An arginine in a loop of the target, a bacterial RidA family protein, sits against a cluster of acidic side chains on the starting minibinder. The rest of the site spreads over neighboring helices and loops.

Target sequence: MPKEHLNPRELPNWAETFSQIVVVRTTAARLIWVSGQVAVDADNRVVGPGDLAQQAEYAFGNLSMALEAAGASLDDVVRLGIYVKNLRHEDRAVIRKALRRVFVRDTLPTSTWLGVTSLALDELLIEVEATAVIELNDVAPPNITVQRTSARGSRQESLGTDRRDRHPEP

Starting binder: SLTSDVAGFEVELDRDDDGRPVVVITRGDYERVYNLADARIEIEDDEDDPDYYVFRLYRRVRGRLRLVMAFLIRKDDD

This is the structural model for those sequences.
Amino acid sequence: MPKEHLNPRELPNWAETFSQIVVVRTTAARLIWVSGQVAVDADNRVVGPGDLAQQAEYAFGNLSMALEAAGASLDDVVRLGIYVKNLRHEDRAVIRKALRRVFVRDTLPTSTWLGVTSLALDELLIEVEATAVIELNDVAPPNITVQRTSARGSRQESLGTDRRDRHPEP
Amino acid sequence: SLTSDVAGFEVELDRDDDGRPVVVITRGDYERVYNLADARIEIEDDEDDPDYYVFRLYRRVRGRLRLVMAFLIRKDDD
């Protein structure tokens, strides 16, 4: 079966080393592998150094964005790997709280939590990888951004001052 | 608009070109617009931290609501 490799530009760019997402389509389902997500922004800067709770929230945000790029949702995740630098018992509550906000009780995926000595960058405290499965009828159409203030299809420089309500009025 | 300090997302209610209500989610260059006819927002107190709401966004796909994302929003001190 053909594999589709996705590297959404809204996520950190690691394309020289790995794919952010791999999708395999069958006749009935998509199988989705999401690379480990960390608290790194689109400019490859670490977010929340020293702050496990912030890094967990950011990493799950990246996971949500990756799943959306593959046409899936958090409800489609069947497997999580959670890797925490120097995991201590007290960190468990922080991670559980972040998980419970993102995965409601009826859709909790399988998961493995491991403590590790280090992650790929010194300031990273947590990494979350996921596998998802979605029935083809449940695949969401791509979400195409529509400009609210500028001419359609011209997200060009004219938006320079990108206010949230970008209307040509005062 | 609502901002998640910890997850970096910003949430705004707006209207599309036809006047229909939408929710706009942004973080850096990431921007997605969800029509509220096909999406649902839930905002609830965080179970464990009274200073936060949990924002949840669902998208309706073929009649079923699918959780798209969730993150913390800090409450204003009024």

That arginine is the target's R148. All structures here are computed, and every effect on binding is a model's judgment of the interface, not a measurement. Each design alters the working design, the best so far, and is compared with it.

## Design 1: F9H/V61Q

The binder's F9 rests on target helix residues G61 and M65, and its V61 on target D138 and A140. What happens when both turn polar?

Prediction: The design ranks worse and has no reliable pose. Lost nonpolar contact at either position could be responsible. The starting binder stays.

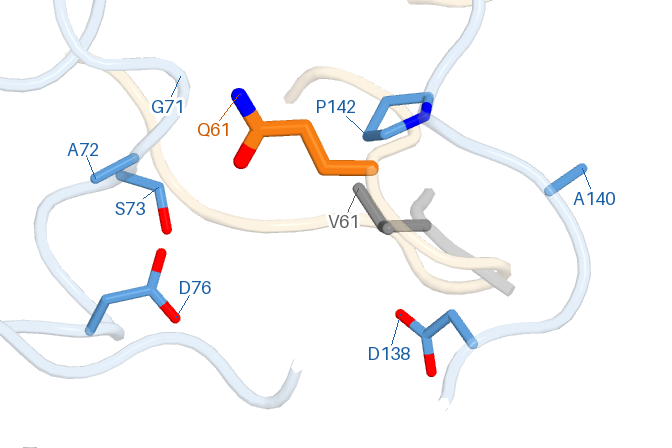
V61Q near target D138 and A140, with the old side chain gray, the new one orange and target residues blue. Dashes in these pictures mark polar contacts in a single prediction; the description keeps to bonds found in a majority of the models.

## Design 2: R27F/D46L

The binder's R27 lies against target Y58 and hydrogen-bonds to N62, while its D46 forms a salt bridge with target R101. How do hydrophobic replacements fare?

Prediction: Predicted affinity falls sharply, and the model cannot place the binder with confidence. Neither new side chain can make those polar bonds, a plausible cause. Both are discarded.

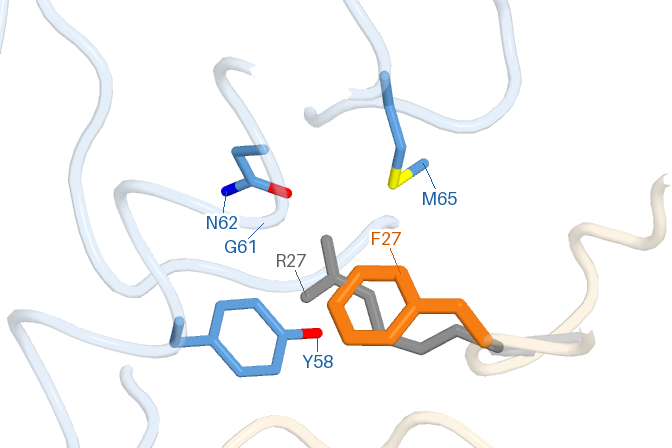
R27F, laid onto the earlier design's pose, near target Y58 and N62.

## Design 3: R32Y/D46Y

The binder's R32 pairs with target E10 and E68, and its D46 with target R101. What do tyrosines do here?

Prediction: Predicted binding is essentially unchanged, and neither is kept. In a shifted pose, Y32 hydrogen-bonds to target E10 and touches M65 and V146, while Y46 only grazes target K97 and R101. The salt bridges may be dispensable, or the new contacts may compensate.

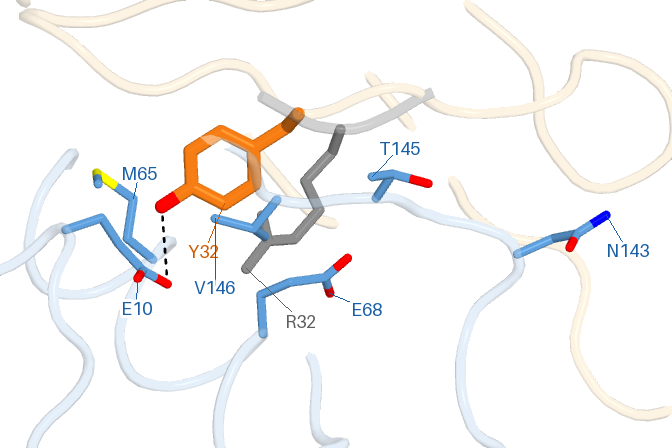
R32Y among target E10, M65, E68 and V146.

## Design 4: S1M/R59V

The binder's S1 has no stable contact. Its R59 touches target A140 and P141, hydrogen-bonding to the latter's backbone. Does this pair matter?

Prediction: The pair is predicted to be harmless, but brings no gain and is left out. The pose moves, M1 stays free and V59 still touches target P141, so the hydrogen bond seems optional.

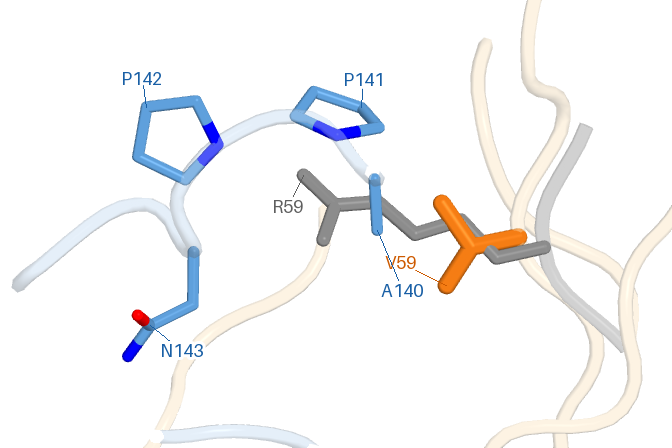
R59V beside target A140 and P141.

## Design 5: R27M/D46E/V54Y

The binder's R27 contacts target Y58 and N62, and its D46 and V54 both meet target R101. What is the combined effect?

Prediction: The design ranks far worse, lacks a trustworthy pose and is dropped. E46 keeps its charge, so suspicion falls on the lost arginine or the bulky Y54.

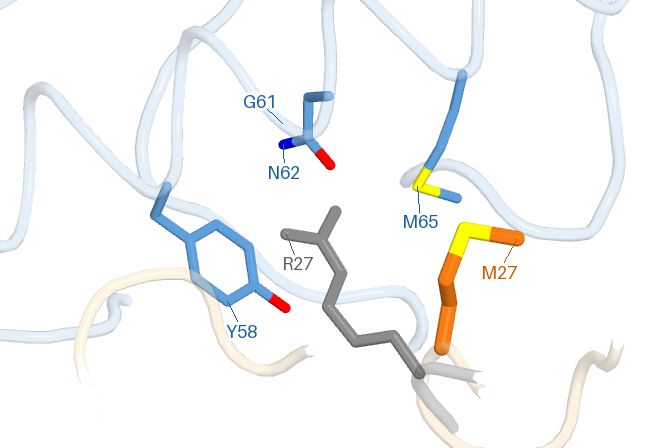
R27M, laid onto the earlier design's pose, near target Y58 and N62.

## Design 6: Y52F/M69Y

The binder's Y52 has no lasting contact, and its M69 leans on target S64. How does the interface respond?

Prediction: Predicted affinity rises, making this the working design. Y69 stays on target S64, and as the pose adjusts, binder Y30 and V68 reach target E68. F52 remains off the interface, so Y69 is the likelier contributor, perhaps by covering more of the helix.

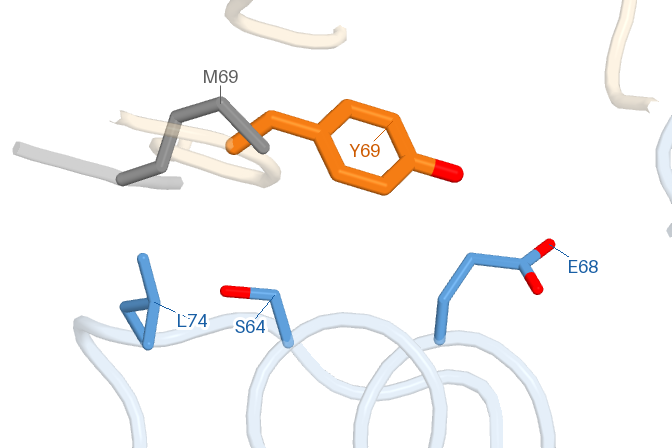
M69Y beside target S64, E68 and L74.

## Design 7: R27Y/D48Y

The binder's R27 engages target Y58 and N62, and its D48 touches target K97. Do tyrosines suit these spots?

Prediction: Predicted binding is greatly reduced, with no dependable pose, and both are rejected. A hydroxyl may not replace arginine's long, charged hydrogen-bond donor, though losing the acid near target K97 could also count.

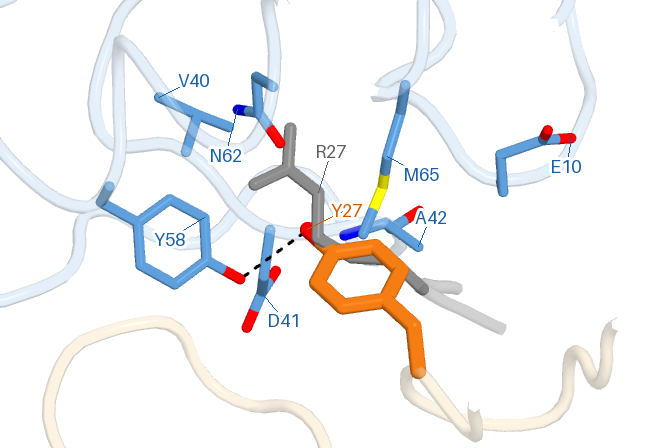
R27Y near target Y58, N62 and M65.

## Design 8: A7L/R32K

The binder's A7 touches target E57. Its R32 pairs with target E68 and brushes N143. What follows from these substitutions?

Prediction: They are expected to reduce affinity and are not adopted. The pose shifts, yet K32 preserves the arginine's contacts and L7 adds target Y58. The contacts do not explain the decline.

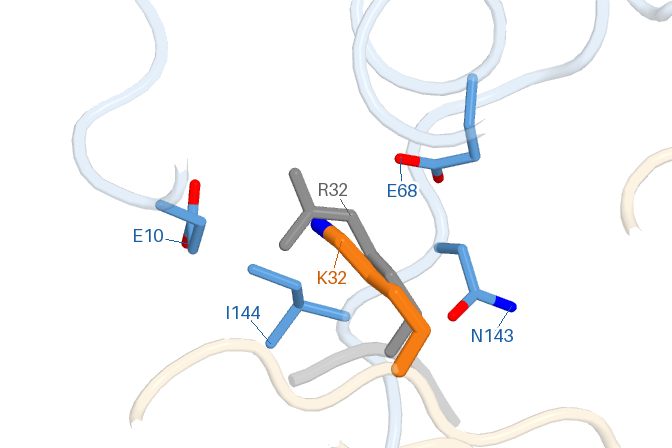
R32K near target E68 and N143.

## Design 9: G8S/F9A/L67A

The binder's G8 skims target Y58, and its F9 covers target G61 and M65. Its L67 lies on target L74, with backbone hydrogen bonds to L74 and D75. How does this trio rank?

Prediction: It ranks far worse, with no convincing pose, and is set aside. Trimming two large hydrophobic side chains probably removes important packing, though S8 may contribute.

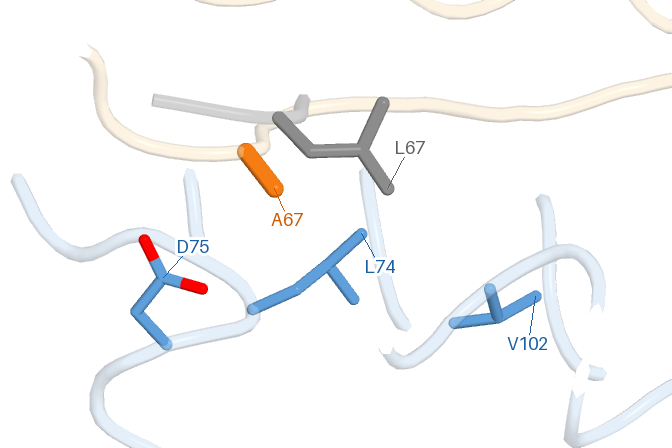
L67A near target L74, D75 and V102.

## Design 10: F9R/L67Y

The binder's F9 still sits on target G61 and M65, and its L67 on target L74. What do larger, more polar side chains do?

Prediction: The pair is predicted to be harmful and is not retained. R9 keeps both neighbors and hydrogen-bonds to the target's G61 backbone. Y67 reaches target V102 and V104, but the pose shifts and its backbone bonds to S73 instead of L74 and D75. That disturbed pairing may outweigh the additions.

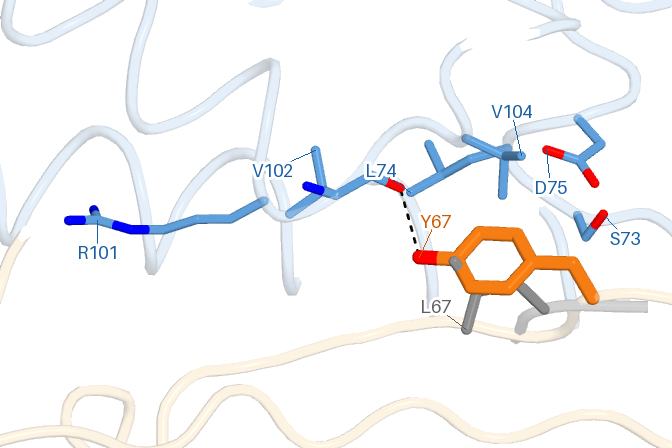
L67Y among target S73, L74, D75, V102 and V104.

## Design 11: V6N/R66K/V68Y

The binder's V6 touches target Q54 and E57, its R66 pairs with target D76 and touches D138, and its V68 meets target E68. Where does this combination land?

Prediction: Predicted binding is improved, and all three join the working design. In a shifted pose, N6 hydrogen-bonds to target E57, K66 bridges target D76 and D138, and Y68 lies on target A72 and S73. Better polar pairing and broader packing could both help.

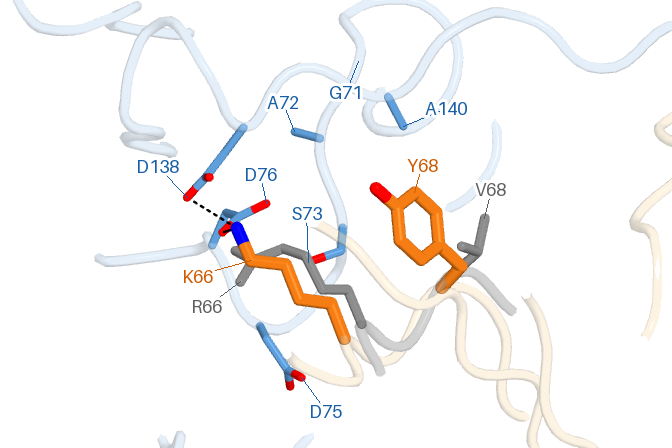
R66K/V68Y near target A72, S73, D76 and D138.

## Design 12: R27F/L72I

The binder's R27 still meets target Y58 and N62, and its L72 touches target E57 and R101. What is the result?

Prediction: Predicted affinity falls steeply, so the working design stands. The pose moves, and F27 trades target Y58 and N62 for M65, while I72 keeps its neighbors. This points to the lost arginine, although it is never replaced alone.

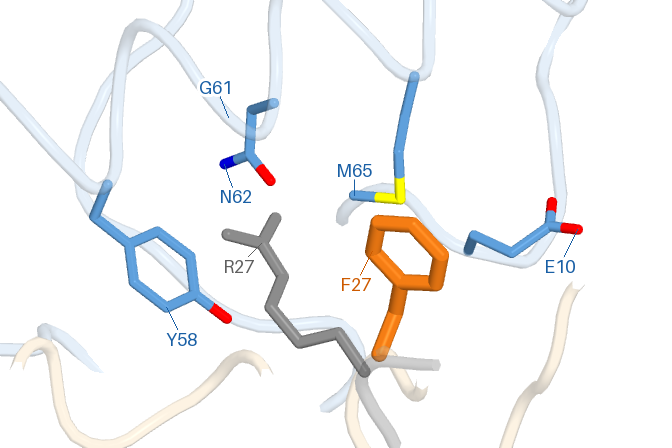
R27F near target Y58, N62 and M65.

## Design 13: Y30W/A70S

The binder's Y30 contacts target E10 and M65, and its A70 touches target V102. What do a wider ring and an added hydroxyl bring?

Prediction: They are expected to enhance affinity, and both carry forward. The pose shifts, W30 rests on target M65, and S70 keeps target V102 while hydrogen-bonding to the R101 backbone. That bond, or the tryptophan's fit against methionine, may explain the gain.

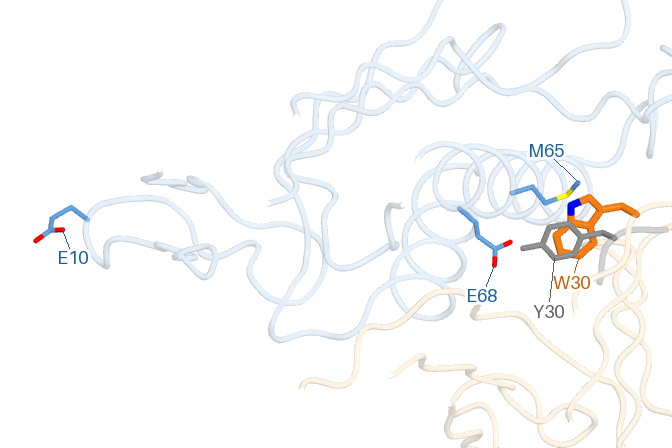
Y30W near target E10, M65 and E68.

## Design 14: Y34F/L72A

The binder's Y34 hydrogen-bonds to target E68, and its L72 touches target R101. What happens when both are trimmed?

Prediction: The design ranks better and becomes the working design. F34 scarcely reaches target E68, while binder A72 still meets R101. Binder D49 gains a salt bridge to target K97 and binder V54 regains R101, so the smaller alanine may let this region settle closer.

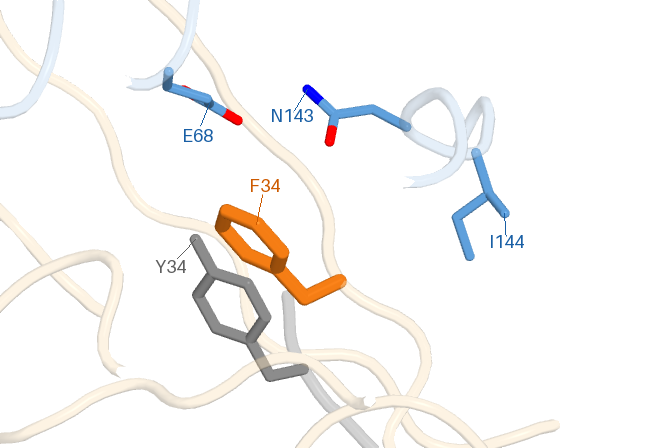
Y34F near target E68 and N143.

## Design 15: R15F/K66I

The binder's R15 has no consistent contact, while its K66 bridges target D76 and D138. How does swapping both charges for hydrophobic groups turn out?

Prediction: Predicted binding is reduced, and neither is kept. F15 merely grazes target R148, and I66 only skims target S73 and D75. The lost salt bridges are the likely cost.

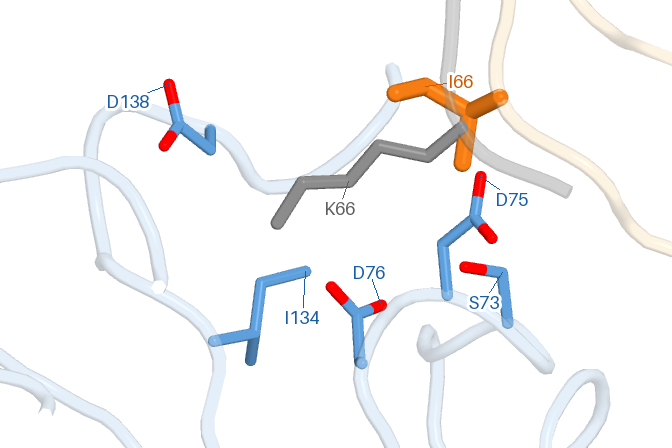
K66I near target S73, D75, D76 and D138.

## What the target wants

The best is design 14, which carries V6N/Y30W/Y34F/Y52F/R66K/V68Y/M69Y/A70S/L72A. It ranks far better than the start and has a confidently predicted interface.

Final binder: SLTSDNAGFEVELDRDDDGRPVVVITRGDWERVFNLADARIEIEDDEDDPDFYVFRLYRRVRGRLKLYYSFAIRKDDD

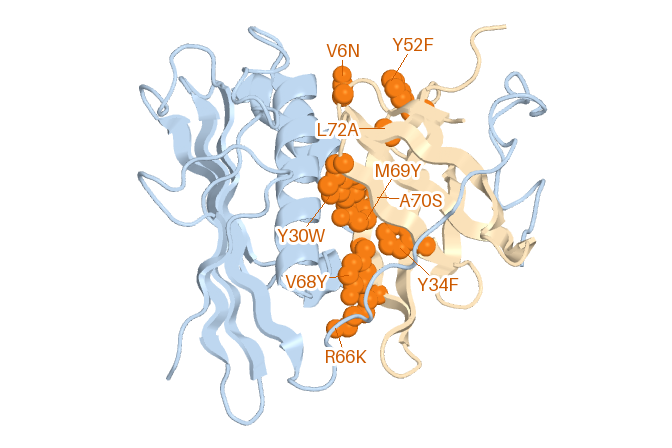
The final complex, target pale blue and binder pale orange, with side chains that differ from the start as orange spheres.

The substitutions come in groups, so individual roles are inferred. The predictions favor binder R27 against target Y58 and N62, aromatic F9 and W30 over target M65, and L67 paired with target L74. Along that strand they favor a positive charge at binder position 66 for target D76 and D138, tyrosines at 68 and 69, and small residues at 70 and 72 near target R101. Binder N6 offers target E57 a hydrogen bond.

In the final model, binder E12, D14 and E31 pair with target R148, though no design tests them, and binder D46 to D49 face target K97, R100, R101 and R105. Binder positions 46 and 59 appear to tolerate some change. The predictions argue against replacing R27, F9 or L67, and against removing the charge at position 66.